# A nanobody against a DUF7742 domain protein

The starting design is a nanobody that sits across a mostly helical face of a DUF7742 domain-containing protein from Paracoccaceae. All structures and binding changes here are computational predictions, not observations.

Target sequence: MRTITHADVVRVARSVMRVPEPCVRAEISRYLAQAHAADLYRKRFGRIHPFWGNGSLGGAVPHLPAGCMEHSLSSPAYLRAIASVIEAVLDWRDRAE

Starting nanobody: EVQLQASGGGLVQAGGSLRLSCAASGRTFSIELFAWFRQAPGKEREFVTAILVRDGRTSYTDSVKGRFTISRDNAKNTVYLEMNSLKPEDTAVYYCATLVLDDPDGVGFFTVKFYWGQGTQVTVSS

Folding the sequences together gives this model.
């Protein structure tokens, strides 16, 4: 998987704002695996993945829902989403290392 | 592990139709997508089409859009490729493939595995 940026974290956090809380962690982990799969695909075939982009985490997220505008870090729901993404990224890195 | 069996290839005249099938067996509950690739003599294997299991979204390479249709039967773990208006350029060995995301420890960490079936020959005569 390509290097994870702040923009990637924000994009995933916004995409899971409407995901039921018990499902959030699994959904984030799935995006991480999809980004990894897209990176492997690009390395093997020299082309972007038909669904999940070029291997970046943000590229695996297809689009943000209408009305899912930028949120303030004062929003507890948005802050929890960001925290969940960060925790999933840390776990991914620990198991990949 | 996942095993894939592709079938339905054959010889057909230009303008004709064929339907390919790919049946998956083994640990099929972790399949995220099915894909068809093809390889013509002397060429690299190329992407044709794919379908996502979770939402049914599809993608097609430009040369087959409007002529080929991918579909899936969830109950049978089988994917189909309907090929219409076939051209000599479609002559190739067609391969079914899957991508599997598997969480073997149940801890929310998915591994990525890619499985290929044996190919089925499609020959389109002019």
């Amino acid at each position: 998987m390509r290097t994870i940026t702040h923009a990637d974290v924000v994009r995933v956090a916004r995409s899971v704002m409407r995901v039921p809380e018990p499902c959030v962690r699994a959904e984030i982990s799935r995006y991480l695996a999809q980004a990894h799969a897209a990176d492997l695909y690009r390395k093997r075939f020299g082309r972007i993945h038909p669904f999940w982009g070029n291997g970046s985490l943000g590229g695996a997220v297809p689009h943000l829902p209408a009305g899912c505008m930028e949120h303030s870090l004062s929003s507890p729901a948005y802050l929890r989403a960001i925290a969940s993404v960060i925790e999933a990224v840390l776990d991914w890195r620990d198991r990949a290392e | 592990e996942v095993q894939l069996q592709a079938s339905g290839g054959g010889l057909v005249q230009a303008g004709g139709s064929l339907r390919l099938s790919c049946a998956a067996s083994g640990r099929t509950f972790s399949i995220e997508l099915f894909a068809w690739f093809r390889q013509a003599p002397g060429k690299e294997r190329e992407f044709v089409t794919a379908i996502l299991v979770r939402d049914g979204r599809t993608s097609y390479t430009d040369s087959v859009k409007g002529r080929f249709t991918i579909s899936r039967d969830n109950a049978k773990n089988t994917v189909y490729l309907e090929m219409n208006s076939l051209k000599p350029e479609d002559t190739a060995v067609y391969y079914c493939a899957t991508l599997v995301l598997d969480d073997p420890d149940g801890v929310g960490f998915f591994t990525v595995k890619f499985y290929w079936g044996q190919g089925t020959q499609v020959t389109v005569s002019s």

Residues are numbered sequentially along each chain, without an antibody scheme. The binder's Leu33, Ala50, Leu52, Ser59 and Leu99 gather around target Phe51 and Trp52, on a loop. Binder Glu32 and Arg54 form salt bridges with target Arg30 and Glu27, respectively. CDR3 lies along the target helix running through Ser29 and Ala37 and also reaches target Trp92 and Arg95.

Each trial mutates the template, meaning the best design so far.

## CDR3 and the helical face

In trial 1, the A50Q/F110T variant is predicted to bind far less strongly than the template. In the template, CDR2 Ala50 rests against target Phe51, and CDR3 Phe110 covers target Ser29 and Arg30. The variant finds no reliable placement. Glutamine may crowd the target's ring, while threonine offers much less surface than phenylalanine; either could be responsible.

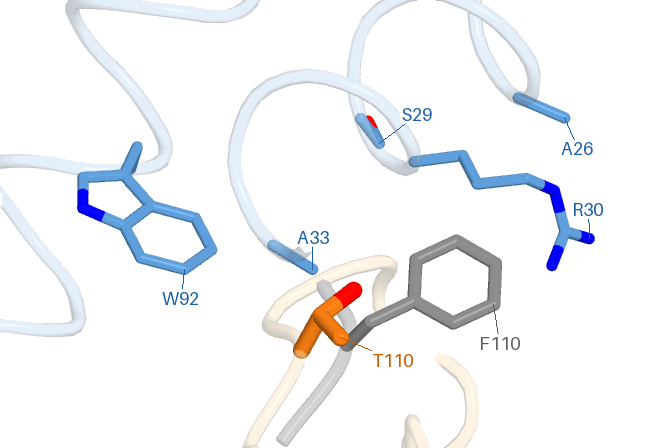
F110T near target Ser29 and Arg30, with the variant laid onto the earlier pose and the old side chain gray, the new one orange and target residues blue. The close-ups each come from a single predicted structure, whose polar contacts are dashed; the description keeps to bonds found in a majority of the models.

Trial 2 makes L101F/F109H in CDR3, and the predicted consequence is strengthened binding. Where Leu101 touches only target Ala33, Phe101 also reaches target Gln34 and Trp52, plausibly because its broad ring spans helix and loop. Binder Leu99 gains contact with target Ala37. His109 gives up target Trp92, but lies against target Asp91 and Arg95 and hydrogen-bonds to the latter. Both mutations enter the template.

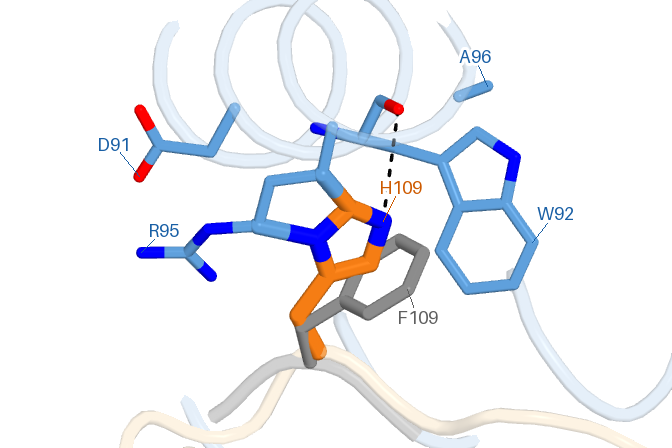
F109H beside target Asp91, Trp92 and Arg95.

Trial 3, L33E/G108Y, is worth a look because it hardly moves predicted binding. In CDR1, Glu33 keeps leucine's contact with target Phe51 but exchanges target Trp52 for a hydrogen bond to target His49. Tyr108 retains glycine's backbone hydrogen bond to target Ser29 and adds contact with target Arg25 and Ala26. Gains and losses may cancel, and the template stays.

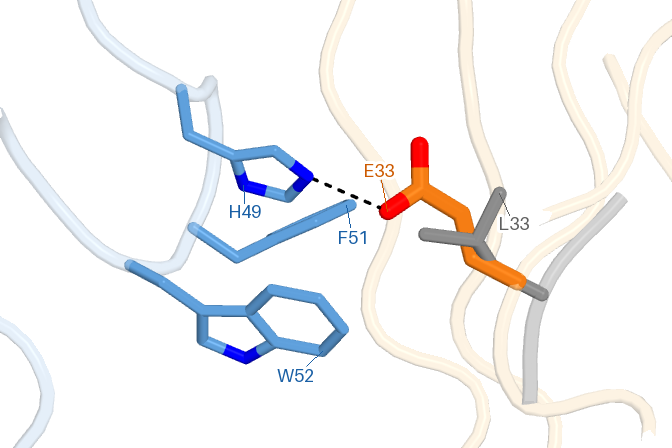
L33E beside target His49, Phe51 and Trp52.

With F101L/G108S in trial 4, the modelled association seems to hold. Leu101 retreats to target Ala33 alone, and binder Leu99 loses target Ala37. Ser108 keeps the backbone bond and picks up target Ala26, which may compensate. Phenylalanine at 101 is evidently not indispensable, though the template keeps it.

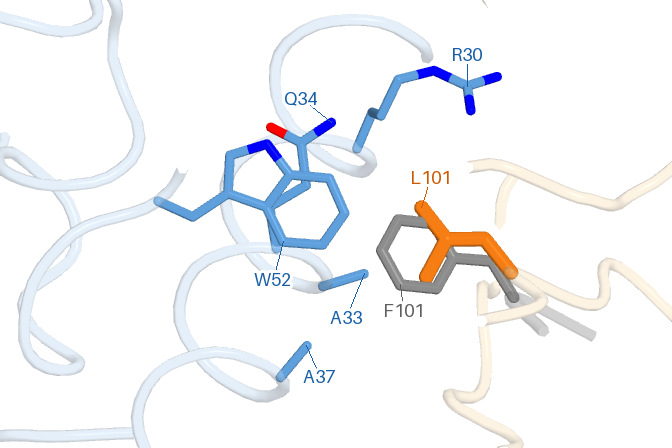
F101L near target Ala33, Gln34 and Trp52.

When F101Y/G108P is introduced in trial 5, the predicted complex is much weaker and has no dependable pose. Tyrosine adds a hydroxyl to a ring that fits among target Ala33, Gln34 and Trp52. Proline restricts the backbone and lacks an amide hydrogen, so it could disrupt the bond from position 108 to target Ser29.

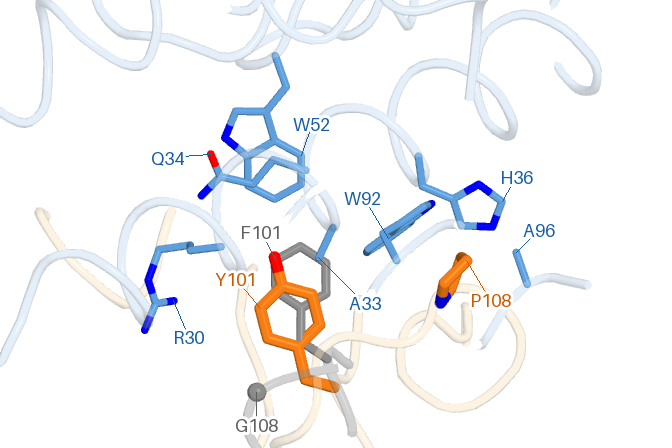
F101Y and G108P, with target Arg30, Ala33, Gln34 and Trp52 among the residues drawn.

The T58I/F101W variant of trial 6 is expected to bind far more weakly than the template. No trustworthy pose emerges. CDR2 Thr58 only grazes target Phe51, so suspicion falls more on tryptophan, which may be too large for the space Phe101 fills.

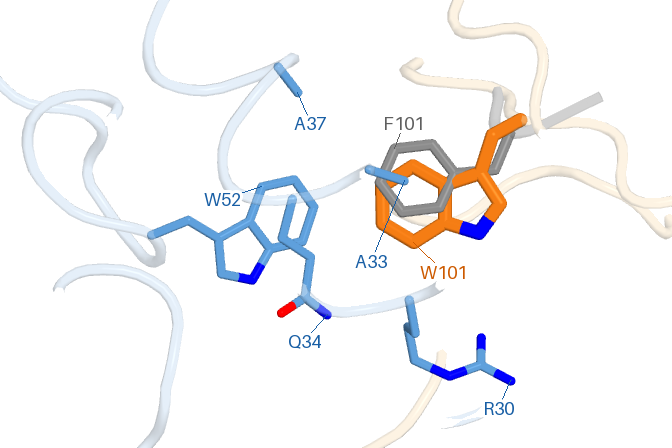
F101W near target Ala33, Gln34 and Trp52.

## Around the target's aromatic loop

For S59E/L99M in trial 7, the computed consequence is weakened binding. In CDR2, Glu59 touches target Pro50 as well as the Phe51 that serine contacts. In CDR3, Met99 keeps leucine's contacts with target Ala37 and Trp52 and adds target His49. The added contact does not pay, perhaps because it puts a charge against nonpolar rings and a more flexible chain in place of leucine.

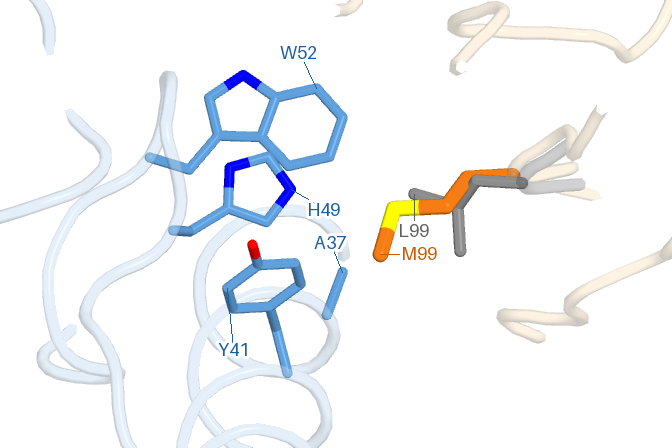
L99M among target Ala37, His49 and Trp52.

Trial 8, I51F/L99M, is notable in that it impairs predicted binding. The binder's position 51, in CDR2, only brushes target Phe51 with either side chain. Met99 again contacts target Ala37 and Trp52, while binder Val112 loses target Ala33. Methionine is common to this trial and the previous one, suggesting that leucine fits better, although L99M is never tested alone.

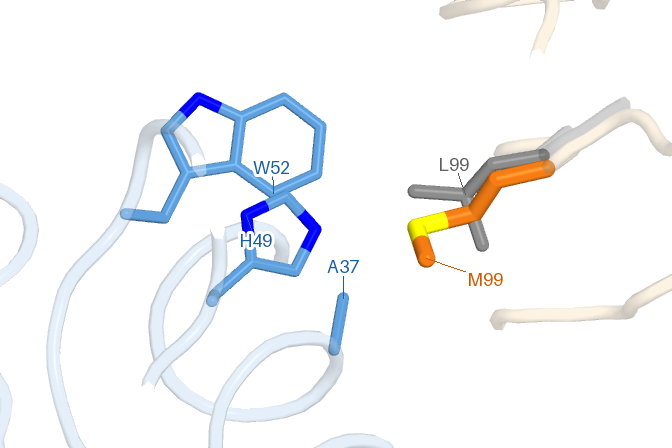
L99M beside target Ala37 and Trp52.

## Where the target's helices and loop meet

With F101R/G108D in trial 9, the modelled association seems to deteriorate sharply. The variant has no convincing pose. Arginine replaces the ring lying on target Ala33 and Trp52 with a positive charge close to target Arg30, a plausible mismatch. Aspartate adds a charged side chain at the backbone link to target Ser29, and this pair cannot separate the effects.

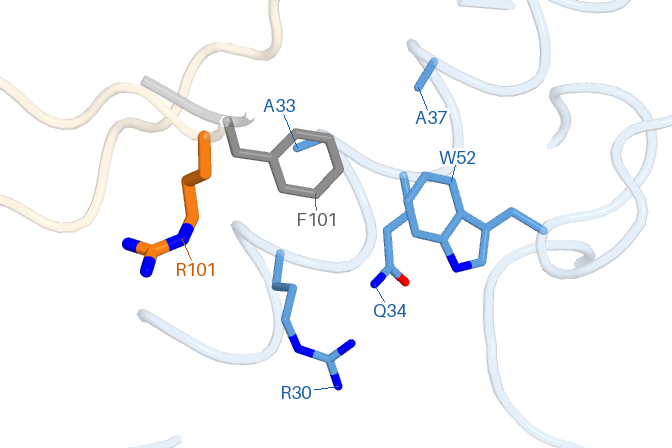
F101R near target Arg30, Ala33 and Trp52.

When trial 10 introduces F101G/V107G, the computed complex is far weaker, with no settled placement. Val107 has no consistent target contact, whereas Gly101 removes the side chain bridging target Ala33, Gln34 and Trp52. The added glycines may also make CDR3 too flexible.

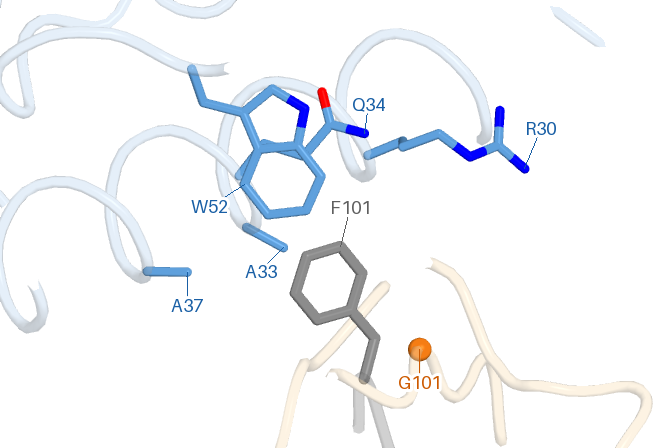
F101G near target Ala33, Gln34 and Trp52.

In trial 11, the E32P/L52R variant is predicted to bind much less strongly than the template. Proline removes the CDR1 carboxylate that pairs with target Arg30, and arginine puts a charge where CDR2 Leu52 meets target Phe51 and Trp52. Either could explain why no reliable pose is found.

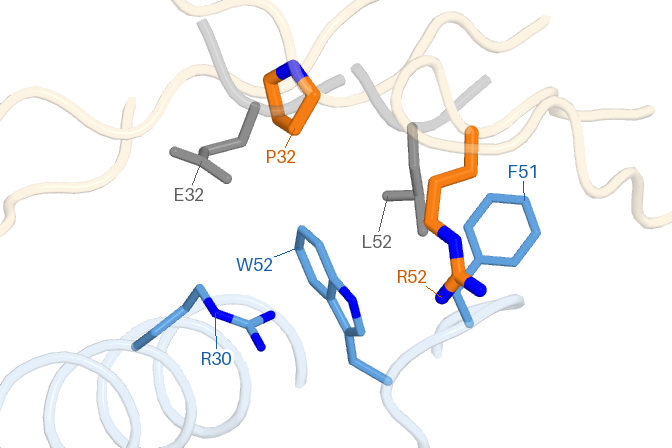
L52R and E32P near target Arg30, Phe51 and Trp52.

Trial 12 makes G108D/H109F, with strengthened binding as the predicted consequence. Asp108 keeps the backbone bond to target Ser29 and adds contact with target Ala26. Its charge may suit the nearby target Arg25, although no salt bridge appears. Phe109 gives up histidine's hydrogen bond and its contact with target Asp91, returning to target Trp92 and Arg95. Both mutations are carried forward. Aspartate's acceptance here points toward Arg101 as the problem in trial 9.

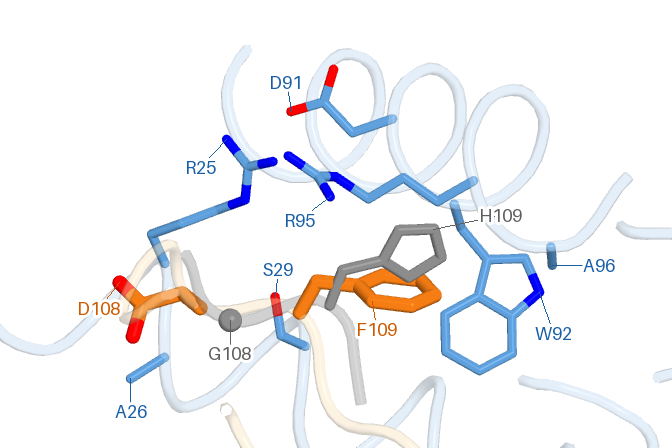
H109F and G108D beside target Ala26, Ser29, Trp92 and Arg95.

## CDR1 and CDR3 at the target's arginines

E32Y/V107Q, in trial 13, merits attention because it severely impairs predicted binding. No credible pose remains. Val107 only skims target Arg95, but Glu32 supplies the salt bridge to target Arg30, which tyrosine cannot form. Together with trial 11, this suggests that the charge pair matters.

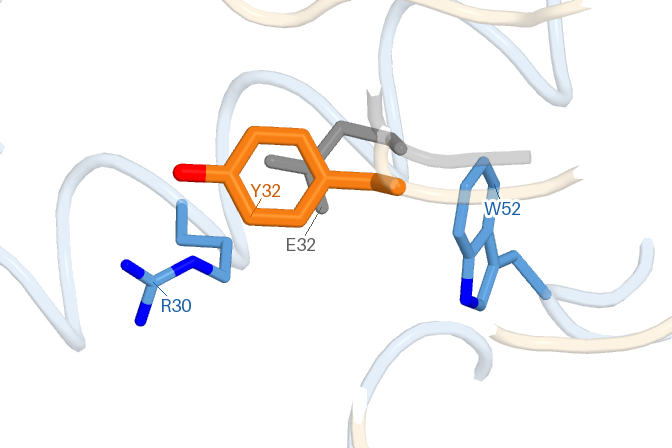
E32Y near target Arg30 and Trp52.

With L33E/F109H in trial 14, the modelled association seems to deteriorate. Glu33 again trades target Trp52 for a hydrogen bond to target His49, and His109 hydrogen-bonds to target Arg95 but leaves target Trp92. Binder Arg57 gains target Phe51, and binder Phe110 gains target Ala33. Each mutation has been tolerated in another pairing, so losing contact with both tryptophans, with no new side chain at 108 to compensate, may be the cost.

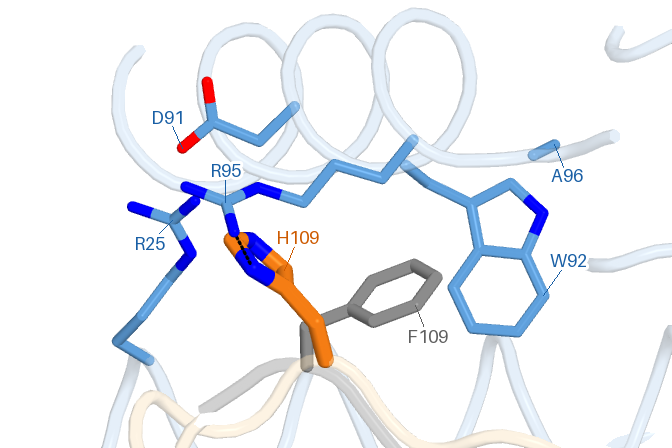
F109H beside target Trp92 and Arg95.

## CDR2 and CDR3 across the site

When L52I/D108W is introduced in trial 15, the predicted complex is about as tight as the template's. Ile52 holds target Phe51 but loses target Trp52. Trp108 preserves the backbone bond to target Ser29 and extends from target Ala26 to Arg25, while binder Phe110 gains target Ala33. The extra surface may offset the loss, and the template is unchanged.

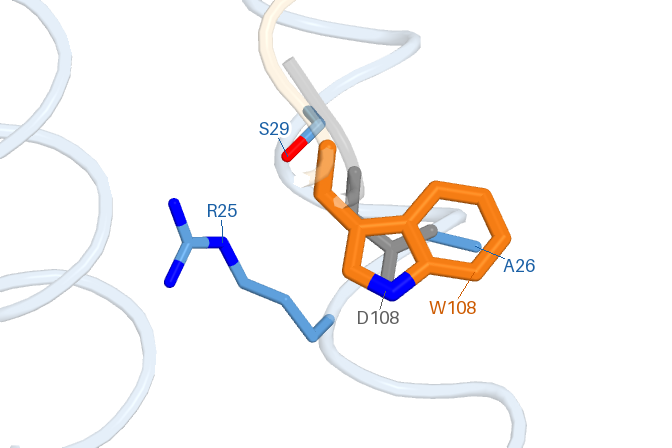
D108W beside target Arg25, Ala26 and Ser29.

The L52F/V112D variant of trial 16 is expected to bind far less strongly than the template. It has no dependable pose. Val112 sits against target Ala33, His36 and Ala37, a largely nonpolar patch where burying a carboxylate is probably costly. Phe52 may also crowd target Phe51 and Trp52.

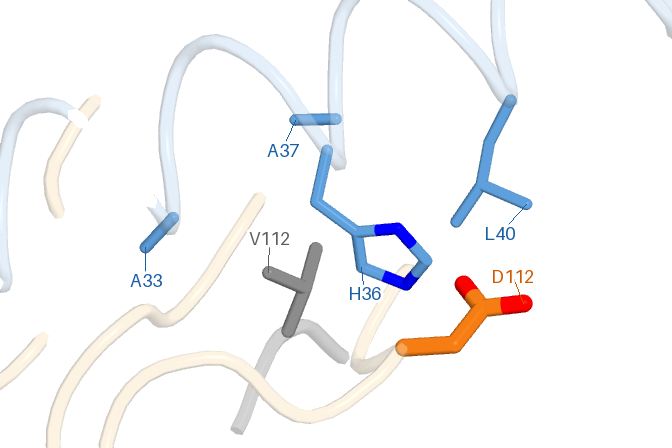
V112D near target Ala33, His36 and Ala37, with the variant laid onto the earlier pose.

For S59G/D108G in trial 17, the computed consequence is weakened binding. Ser59 lies against target Pro50 and Phe51, whereas glycine scarcely reaches Phe51. Gly108 keeps the backbone bond but loses target Ala26. Binder Arg57 and Phe110 gain target Phe51 and Ala33, respectively, apparently too little to make up for the missing side chains.

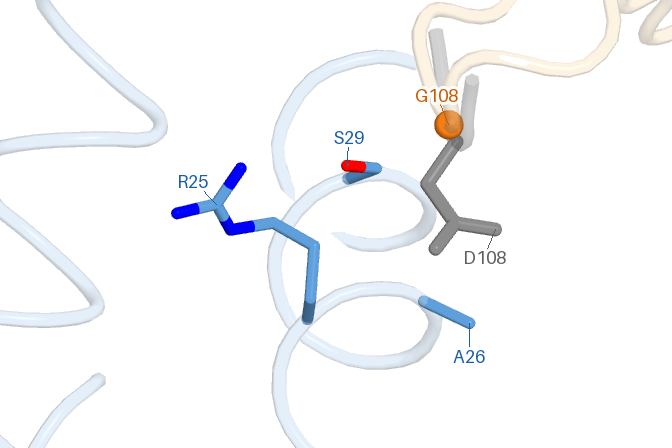
D108G beside target Arg25, Ala26 and Ser29.

## The interface as a whole

The best design is the template from trial 12, which differs from the start by L101F/G108D. It is predicted to bind far better than the starting nanobody, and its interface is modelled with confidence.

Final nanobody: EVQLQASGGGLVQAGGSLRLSCAASGRTFSIELFAWFRQAPGKEREFVTAILVRDGRTSYTDSVKGRFTISRDNAKNTVYLEMNSLKPEDTAVYYCATLVFDDPDGVDFFTVKFYWGQGTQVTVSS

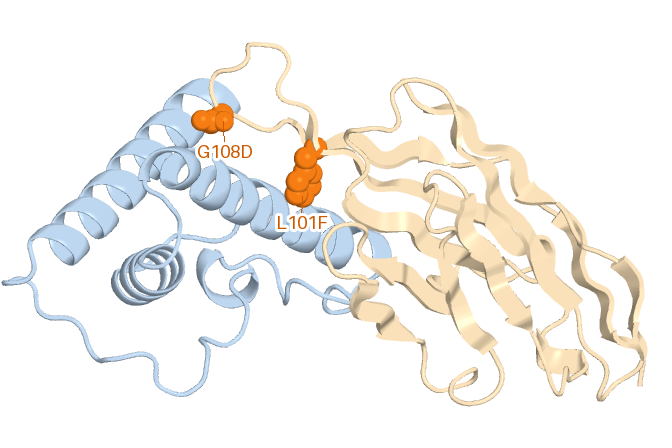
The whole final complex, with the target pale blue, the binder pale orange and the side chains that differ from the start as orange spheres.

Because the mutations come in pairs, each positional preference is an inference. The predictions favor compact nonpolar side chains around target Phe51 and Trp52, supplied by binder Leu33, Ala50, Leu52 and Leu99, with Ser59 alongside. Along the helix, they favor binder Phe101 bridging to target Trp52, Phe110 over target Ser29 and Arg30, and Val112 on the alanine-rich patch. Binder Phe109 suits target Trp92 and Arg95, with histidine workable in some combinations.

The favored polar links are binder Glu32 to target Arg30, binder Arg54 (never varied) to target Glu27, and the backbone of position 108 to target Ser29. That position accepts small and large side chains that reach target Ala26, with aspartate in the best design.

The predictions argue against removing the acid at 32, placing charge at 52 or 112, and using methionine at 99 or proline at 108. At 101 they accept phenylalanine or leucine, and disfavor variants carrying tyrosine, tryptophan, arginine or glycine.